The target is an HD domain-containing protein from Bacteroidota.

Target sequence: MQLDDAGNFIIQRLKTELPGHLVYHNADHAKDVYDAAKHIAEAQGIAGEELTLLLTAAYYHDSGFLIKAEGHEEESCRIARETLPYYGYTRDEIAKICGMILATRLPQSPQNLLEEILADADLDNLGRDDFFIISERLFLESLYLGKAATKDEWNGQQINFMENHRYFTKSAINLRQAKKDANLGRIKVQV

Starting nanobody, numbered sequentially along the chain: EVQLVESGGGLVQAGGSLRLFCAASGFTVSSYLMAWLRQAPGKRREWVALIIKGGDTDYADSVKDRFTISRDNAKNTVSLQMNSLKPEDTAIYFCARVSSGEKPLWGQGTQVTVSS

Co-folded model of the target and the binder:
């Protein structure tokens, strides 16, 4: 498995081929999820081939945005099946990566530890100091896509989303739950 | 009957200190996220500080390292210690309870005036 080569390939495609209005679902988000997945995985004792599968899934999980926003998780799996064999990934390895990518679909329903880690990593930002900076990028993207019209609608959507979200891994809960609660509270008192 | 009542406001010189209190009735403060907000004349209400159920705290940048939120579970109160006060801290200060799936519960507020 040639993680660095596969990662460089897909990150370069995201940088050069994504629409400019995707100010959140882009190469920077893929790298952010990669870093979060690595931190959570190491805290969970994940190493070796499992870590390589997980980090590959992190790089690829939003690659379906190259094709379409709605249903992008299935398109991400298609891109993984088409491209990862050239980087030395087996059919069984790619199937595990696709399981993890599909676990990022909302509402999240991971079925094993690696899927839980990627699901938590995809929403790591909910429990971070940079939450409001990142949320503003997603709001601007949502305005462009017609998913929100006002800040009040956006705040209502974020409250509902964050109230229905949960972290799955003990490591993500320990690292992020307290700050997620604080961030949610800040939104609720500002509306 | 669920209520929040703020107290401890008043007039203070710049550089001085003041401690605000929020007394809760009808619920236990440690079971909720509790927050302080403030509203200066002609301004929007702005977030100041919060304390979550587990006891972790967070602060607006403008008050960080000067203000401290804490709670007293025995007295069922939340407090805001305000140090190194500035004229721009002049506002009505509100206590809020935040809960899942509901609008925040607000108190009536207490006036803080910081003279130069």
């Amino acid at each position: 498995m040639q993680l660095d080569d596969a990662g460089n390939f897909i990150i370069q495609r995201l940088k050069t081929e994504l629409p400019g209005h995707l100010v959140y679902h882009n190469a920077d988000h893929a790298k952010d999820v990669y870093d979060a997945a690595k931190h959570i995985a190491e805290a969970q004792g994940i190493a070796g081939e499992e870590l390589t599968l997980l980090l590959t899934a992190a790089y690829y999980h939003d690659s379906g945005f190259l094709i379409k926003a709605e249903g992008h998780e299935e398109e991400s799996c298609r891109i993984a099946r088409e491209t990862l064999p050239y980087y030395g990934y087996t059919r069984d390895e790619i199937a595990k990566i696709c399981g993890m990518i599909l676990a990022t679909r909302l509402p999240q329903s991971p079925q094993n530890l690696l899927e839980e880690i990627l699901a938590d990593a995809d929403l790591d930002n909910l429990g971070r100091d940079d939450f409001f900076i990142i949320s503003e990028r997603l709001f601007l993207e949502s305005l462009y896509l017609g998913k929100a019209a006002t800040k009040d609608e956006w705040n209502g959507q974020q409250i509902n989303f964050m109230e229905n979200h949960r972290y799955f891994t003990k490591s993500a809960i320990n690292l992020r739950q307290a700050k997620k609660d604080a961030n949610l509270g800040r939104i609720k008192v500002q509306v | 009957e669920v209520q929040l009542v703020e107290s401890g406001g008043g007039l203070v010189q710049a550089g001085g200190s003041l401690r605000l209190f929020c007394a809760a009735s009808g619920f236990t403060v440690s079971s909720y996220l509790m927050a302080w907000l403030r509203q200066a004349p002609g301004k929007r209400r702005e977030w100041v500080a919060l304390i979550i159920k587990g006891g972790d705290t967070d602060y607006a940048d403008s008050v960080k390292d000067r203000f401290t939120i804490s709670r007293d579970n025995a007295k069922n109160t939340v407090s805001l210690q305000m140090n190194s006060l500035k004229p721009e801290d002049t506002a009505i200060y509100f206590c809020a309870r935040v809960s899942s799936g509901e609008k925040p519960l607000w108190g009536q507020g207490t006036q803080v005036t910081v003279s130069s």

All structures and outcomes here are model predictions, so experiments might show different effects on binding.

## Design 1: D58F

What happens when D58F puts an aromatic ring in the nanobody's CDR2 loop?

The design ranks better. Binder D58 formed a salt bridge with target K179, whereas F58 lies against A178, K179 and A182 on the same target helix. Alanine methyl groups and the hydrocarbon stem of a lysine make a largely nonpolar surface, and covering it probably gains more than the charge pair supplied. Binder L33 loses its contact with target G185, but D58F still goes into the working design.

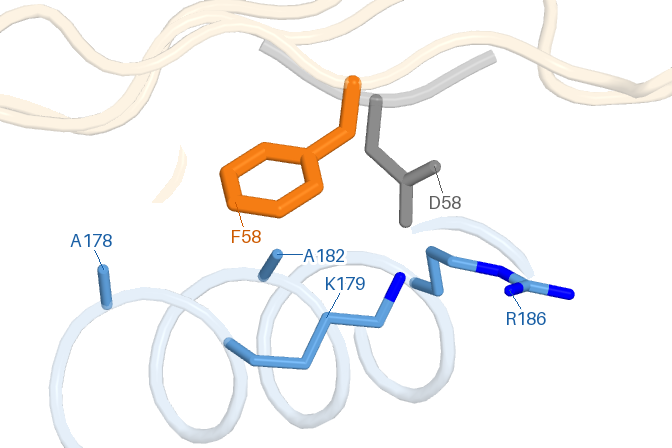
D58F is shown with target A178, K179, A182 and R186, with the old side chain in gray, the new one in orange and target residues in blue. These views use one predicted model apiece and draw its polar contacts as dashes; some don't hold up in repeat predictions, and the text doesn't count them.

## Design 2: F58M

How does methionine compare with phenylalanine in the CDR2 swap F58M?

This swap is expected to hurt. Binder M58 keeps the contact with target A182 but gives up A178 and K179. Both side chains are hydrophobic, yet a narrow, flexible chain seems to cover this patch less well than a flat ring. The working design keeps F58.

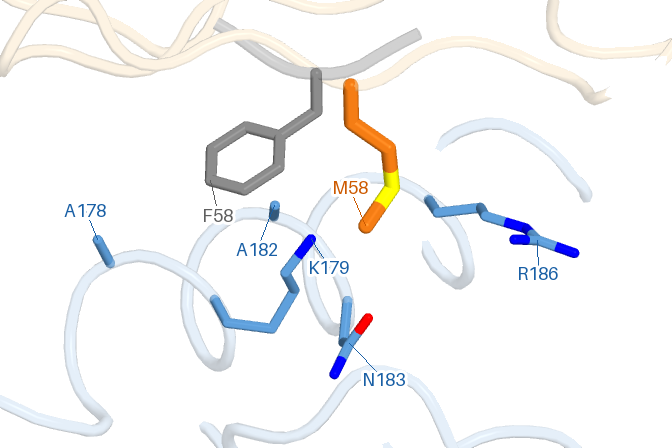
F58M is shown with target A178, K179, A182, N183 and R186.

## Design 3: I52V

What is the effect of removing one carbon from a CDR2 side chain with I52V?

The result ranks better. Binder I52 rested on target A178, D181 and A182, and V52 retains D181 and A182. Elsewhere, binder D56 picks up a contact with A178, and E102 in CDR3 gains a backbone hydrogen bond to target K188. The smaller branched side chain may let the nanobody settle more comfortably against the helix. I52V joins D58F in the working design.

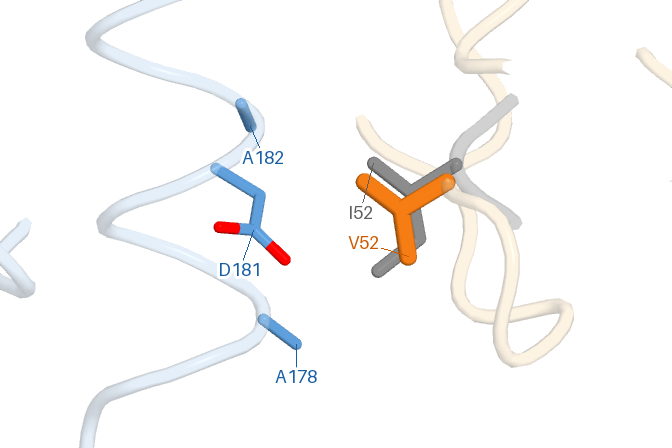
I52V is shown with target A178, D181 and A182.

## Design 4: V52P

How does the design respond to V52P, which places a proline in CDR2?

It ranks far worse. Binder V52 sat against target D181 and A182, while P52 only grazes A178. Proline is close to valine in size, but its ring restricts the backbone and removes an amide hydrogen, which could reshape the loop and draw it away from those residues. V52 stays.

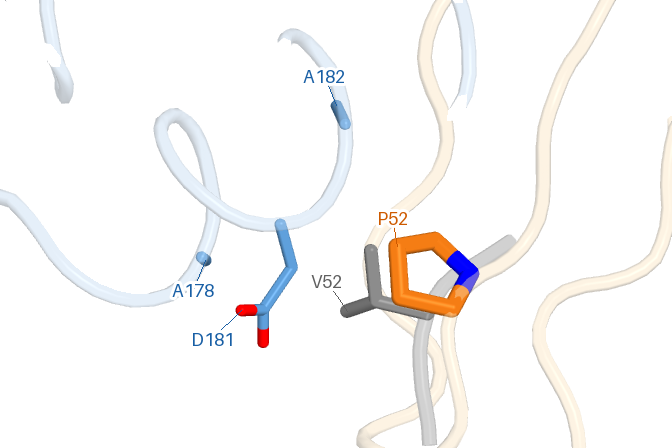
V52P is shown with target A178, D181 and A182.

## Design 5: F58M with V52

What does F58M do now that the nanobody carries V52?

Here it is expected to hurt badly. Binder M58 reaches target K179 and A182 but misses A178, which F58 also covers. Incomplete coverage is again a plausible cause, although the contacts do not explain why the penalty is larger than in design 2. The working design is unchanged.

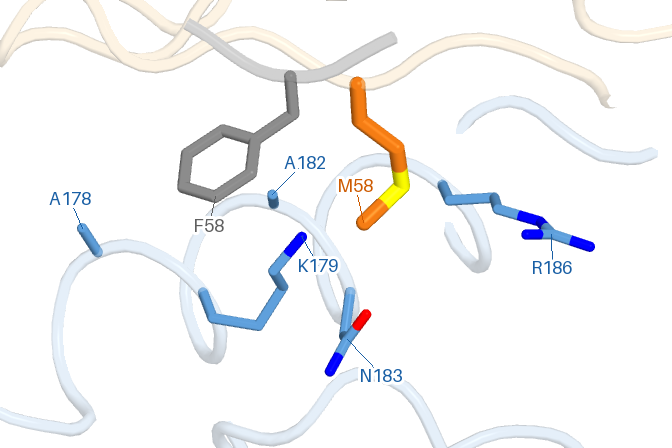
F58M is shown with target A178, K179, A182, N183 and R186.

## Design 6: L50H+D56E+F58I

What follows from changing three CDR2 residues together in L50H+D56E+F58I?

The combination ranks far worse, and the model cannot place it on the target with confidence. In the working design, binder L50 touches target A182 and R186, D56 touches A178, and F58 spans A178, K179 and A182. The swaps bring in a polar ring, lengthen an acidic side chain and remove the phenyl ring. Any of these could disturb the fit, so none can be singled out, and none is kept.

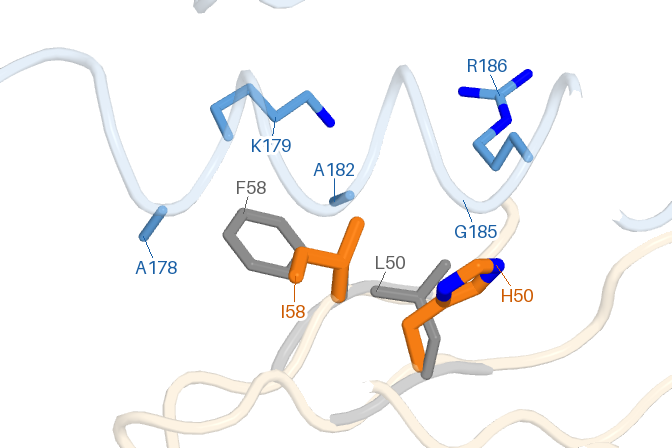
F58I and L50H are overlaid on the earlier design's pose, with target A178, K179, A182, G185 and R186.

## Design 7: S31D+G54A+S100K

How does S31D+G54A+S100K fare, with one swap each in CDR1, CDR2 and CDR3?

This set is expected to help a great deal. Binder S100 only brushed target E163 and K188, whereas K100 lies along E163 and hydrogen bonds to its backbone. Lysine has the reach that serine lacks, and its positive charge may suit the nearby glutamate, though no salt bridge is seen.

Binder positions 31 and 54 make no consistent target contact before or after. That makes K100 the most visible explanation, but it is not tested alone, and the other swaps could act through loop shape or overall charge. All three enter the working design.

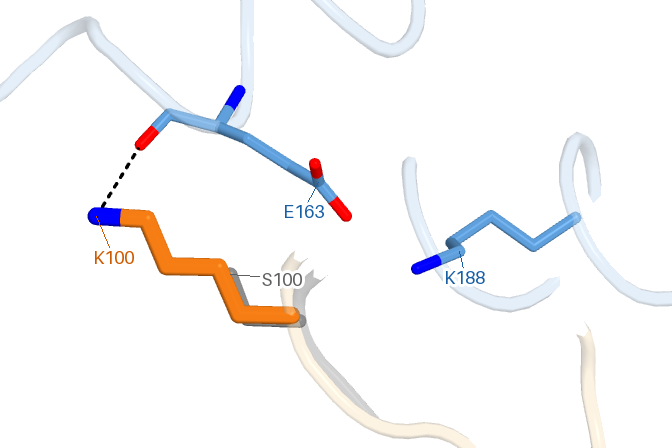
S100K is shown with target E163 and K188.

## Design 8: V52Y

What happens when V52Y gives CDR2 another aromatic side chain?

The design ranks far worse. The contacts of binder V52 with target D181 and A182 give way to a complex with no reliable predicted pose. Tyrosine is probably too bulky for a spot where even isoleucine ranks below valine. The working design retains V52.

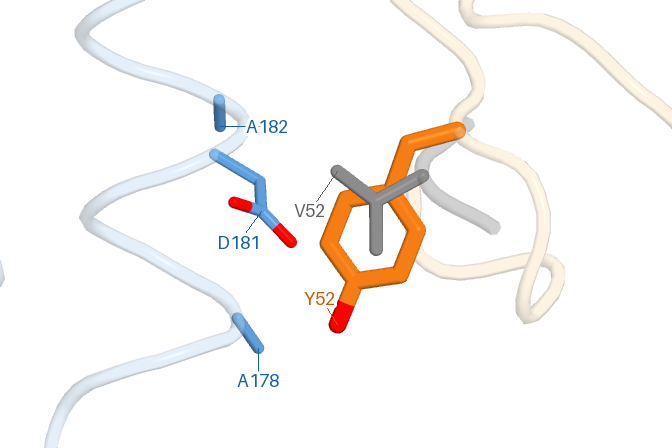
V52Y is shown with target A178, D181 and A182.

## Design 9: F58M with D31, A54 and K100

How does F58M rank against the working design that includes the swaps from design 7?

It ranks worse. As in design 5, binder M58 touches target K179 and A182 and leaves A178 uncovered. The size of the penalty varies with the background, but its direction holds, which supports the idea that the ring's shape matters beyond being hydrophobic. F58 remains.

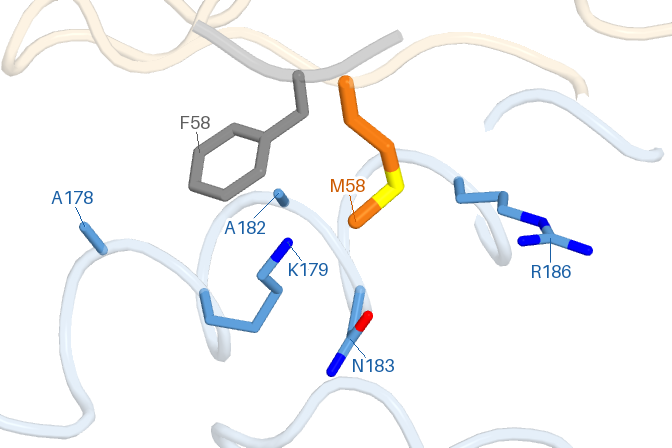
F58M is shown with target A178, K179, A182, N183 and R186.

## Design 10: L33F

What does L33F, a larger hydrophobic residue in CDR1, do to the design?

The swap is expected to hurt severely. In the working design, binder L33 rests on target G185, but with F33 the model finds no trustworthy placement. Glycine has no side chain, so leucine is already close to the helix backbone, and a rigid ring may not fit in the same gap. L33 is kept.

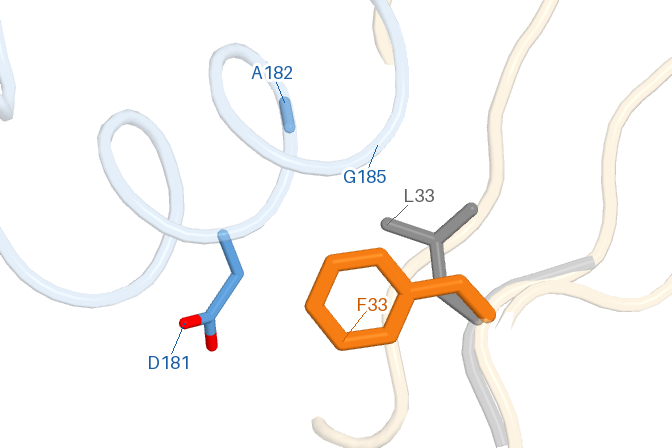
L33F is shown with target D181, A182 and G185.

## Design 11: A96M

What comes of lengthening the side chain at the base of CDR3 with A96M?

This design ranks far worse. Binder A96 makes only a glancing contact with target V189, and M96 presses against it more fully. However, binder P104 loses its contacts with target K188 and V189, and the backbone hydrogen bond from E102 to K188 disappears. The added bulk seems to push the rest of CDR3 aside, so one closer contact comes at the expense of its neighbors. A96 stays.

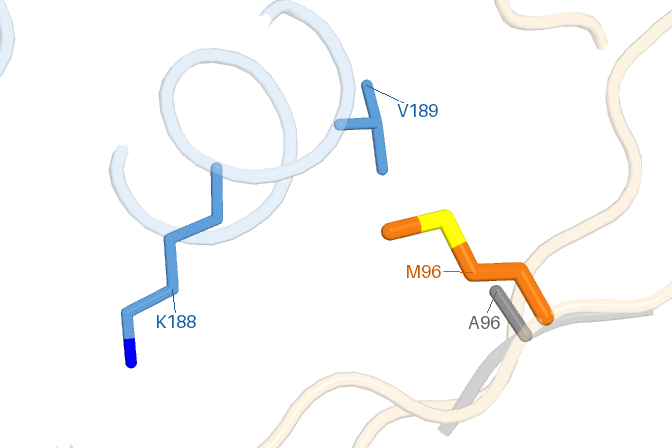
A96M is shown with target K188 and V189.

## Design 12: A96V+K100L+G101E

How does the nanobody respond to A96V+K100L+G101E, all in CDR3?

Together these swaps are expected to hurt greatly. Binder V96, like alanine, only skims target V189. L100 loses the hydrogen bond that lysine made to the backbone of target E163 and has just light contact with E163, L184 and K188. E101 loses the backbone hydrogen bond that glycine made to E163 and merely brushes E163 and K188. Binder E102 also lets go of K188, while P104 and W106 come off V189.

The whole loop appears to loosen. Extra bulk at 96, the loss of lysine's polar tip, and a less flexible, acidic residue near E163 could each contribute. Their effects cannot be separated, and none is carried forward.

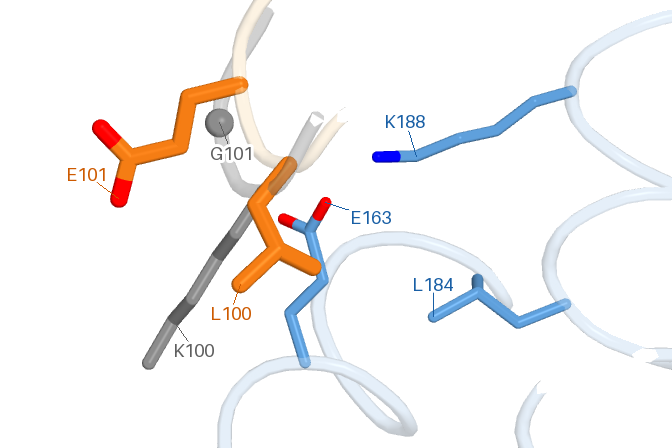
K100L and G101E are shown with target E163, L184 and K188.

## Design 13: V52S

How does a small polar residue perform in the CDR2 swap V52S?

It ranks far worse. Binder S52 holds no lasting contact with the target, where V52 touched D181 and A182. Serine probably lacks the nonpolar bulk to fill this space, so the benefit of trimming isoleucine to valine does not extend to any smaller residue. V52 remains in the working design.

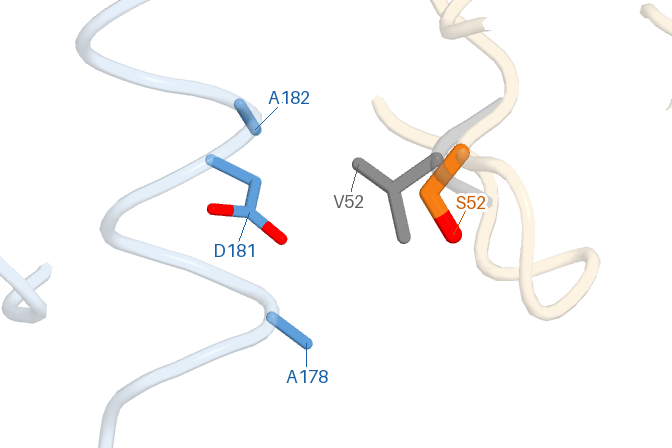
V52S is shown with target A178, D181 and A182.

## Design 14: S99N

What is the effect of S99N, an exchange of polar residues in CDR3?

The design ranks about the same. Binder N99 makes the same backbone hydrogen bond to target K188 as S99. A bond made through the main chain can survive a change of side chain, which likely explains the tolerance. With no clear gain, the working design keeps S99.

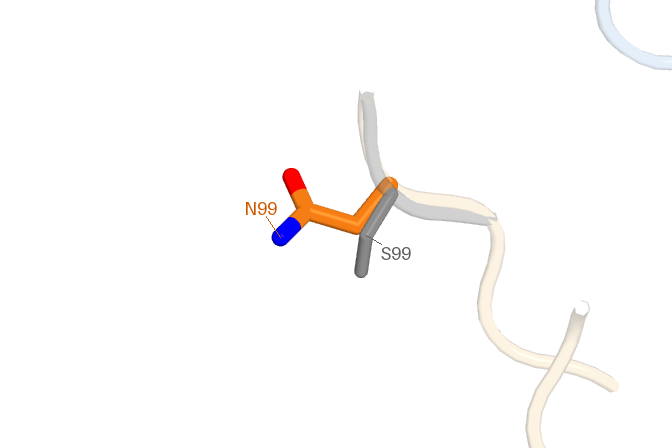
S99N is shown with no target residue close enough to be drawn.

## Design 15: F58K

What happens when F58K introduces a positive charge into CDR2?

A large drop follows: the design ranks far worse and has no dependable predicted pose. Binder F58 covered target A178, K179 and A182. Lysine lacks that broad nonpolar face, and it may be repelled by target K179 and nearby R186. F58 is retained.

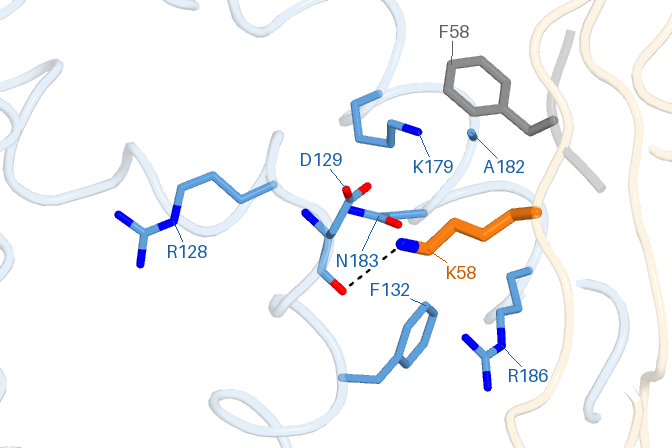
F58K is shown with nearby target residues, including K179, A182, N183 and R186.

## Design 16: V52L

How does leucine compare with valine in the CDR2 swap V52L?

The swap is expected to hurt. Binder L52 keeps target D181 and reaches A178, but loses the A182 contact that valine makes. Leucine is longer and branches farther from the backbone, which seems to put its bulk in a less useful place. V52 stays.

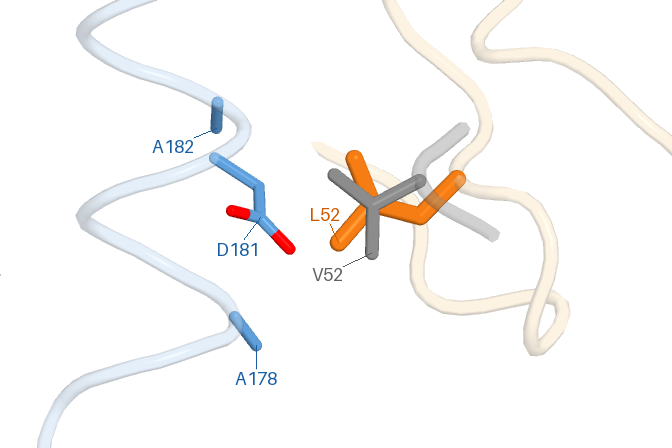
V52L is shown with target A178, D181 and A182.

## What the predictions favor

The best design overall is design 7, which carries S31D+I52V+G54A+D58F+S100K. It ranks far better than the starting nanobody, and its interface is predicted with confidence.

Final sequence: EVQLVESGGGLVQAGGSLRLFCAASGFTVSDYLMAWLRQAPGKRREWVALIVKAGDTFYADSVKDRFTISRDNAKNTVSLQMNSLKPEDTAIYFCARVSKGEKPLWGQGTQVTVSS

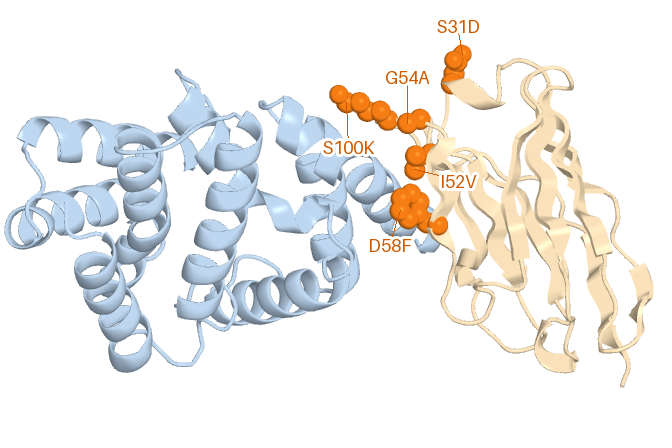
The whole final complex is shown with the target in pale blue, the binder in pale orange and the side chains that differ from the start as orange spheres.

The predictions favor closely fitted nonpolar side chains along the target helix from A178 to V189. Binder position 58 does best with phenylalanine, whose ring covers target A178, K179 and A182. Position 52 does best with compact, branched valine against target D181 and A182. Around them, binder L50 and W47 meet target R186, L33 meets G185, D56 meets A178, and L37, P104 and W106 gather at V189.

In CDR3, the favored arrangement has binder V98 against target K188, backbone hydrogen bonds from S99 and E102 to K188, and G101 and K100 hydrogen bonded to target E163. A long, basic side chain at 100 looks useful, though its gain comes together with D31 and A54. Position 99 accepts serine or asparagine.

The predictions argue against methionine or a charged residue at binder position 58, and against larger residues, serine or proline at 52. They also disfavor phenylalanine at 33 and added bulk at 96, where a closer contact with target V189 appears to unsettle the rest of CDR3.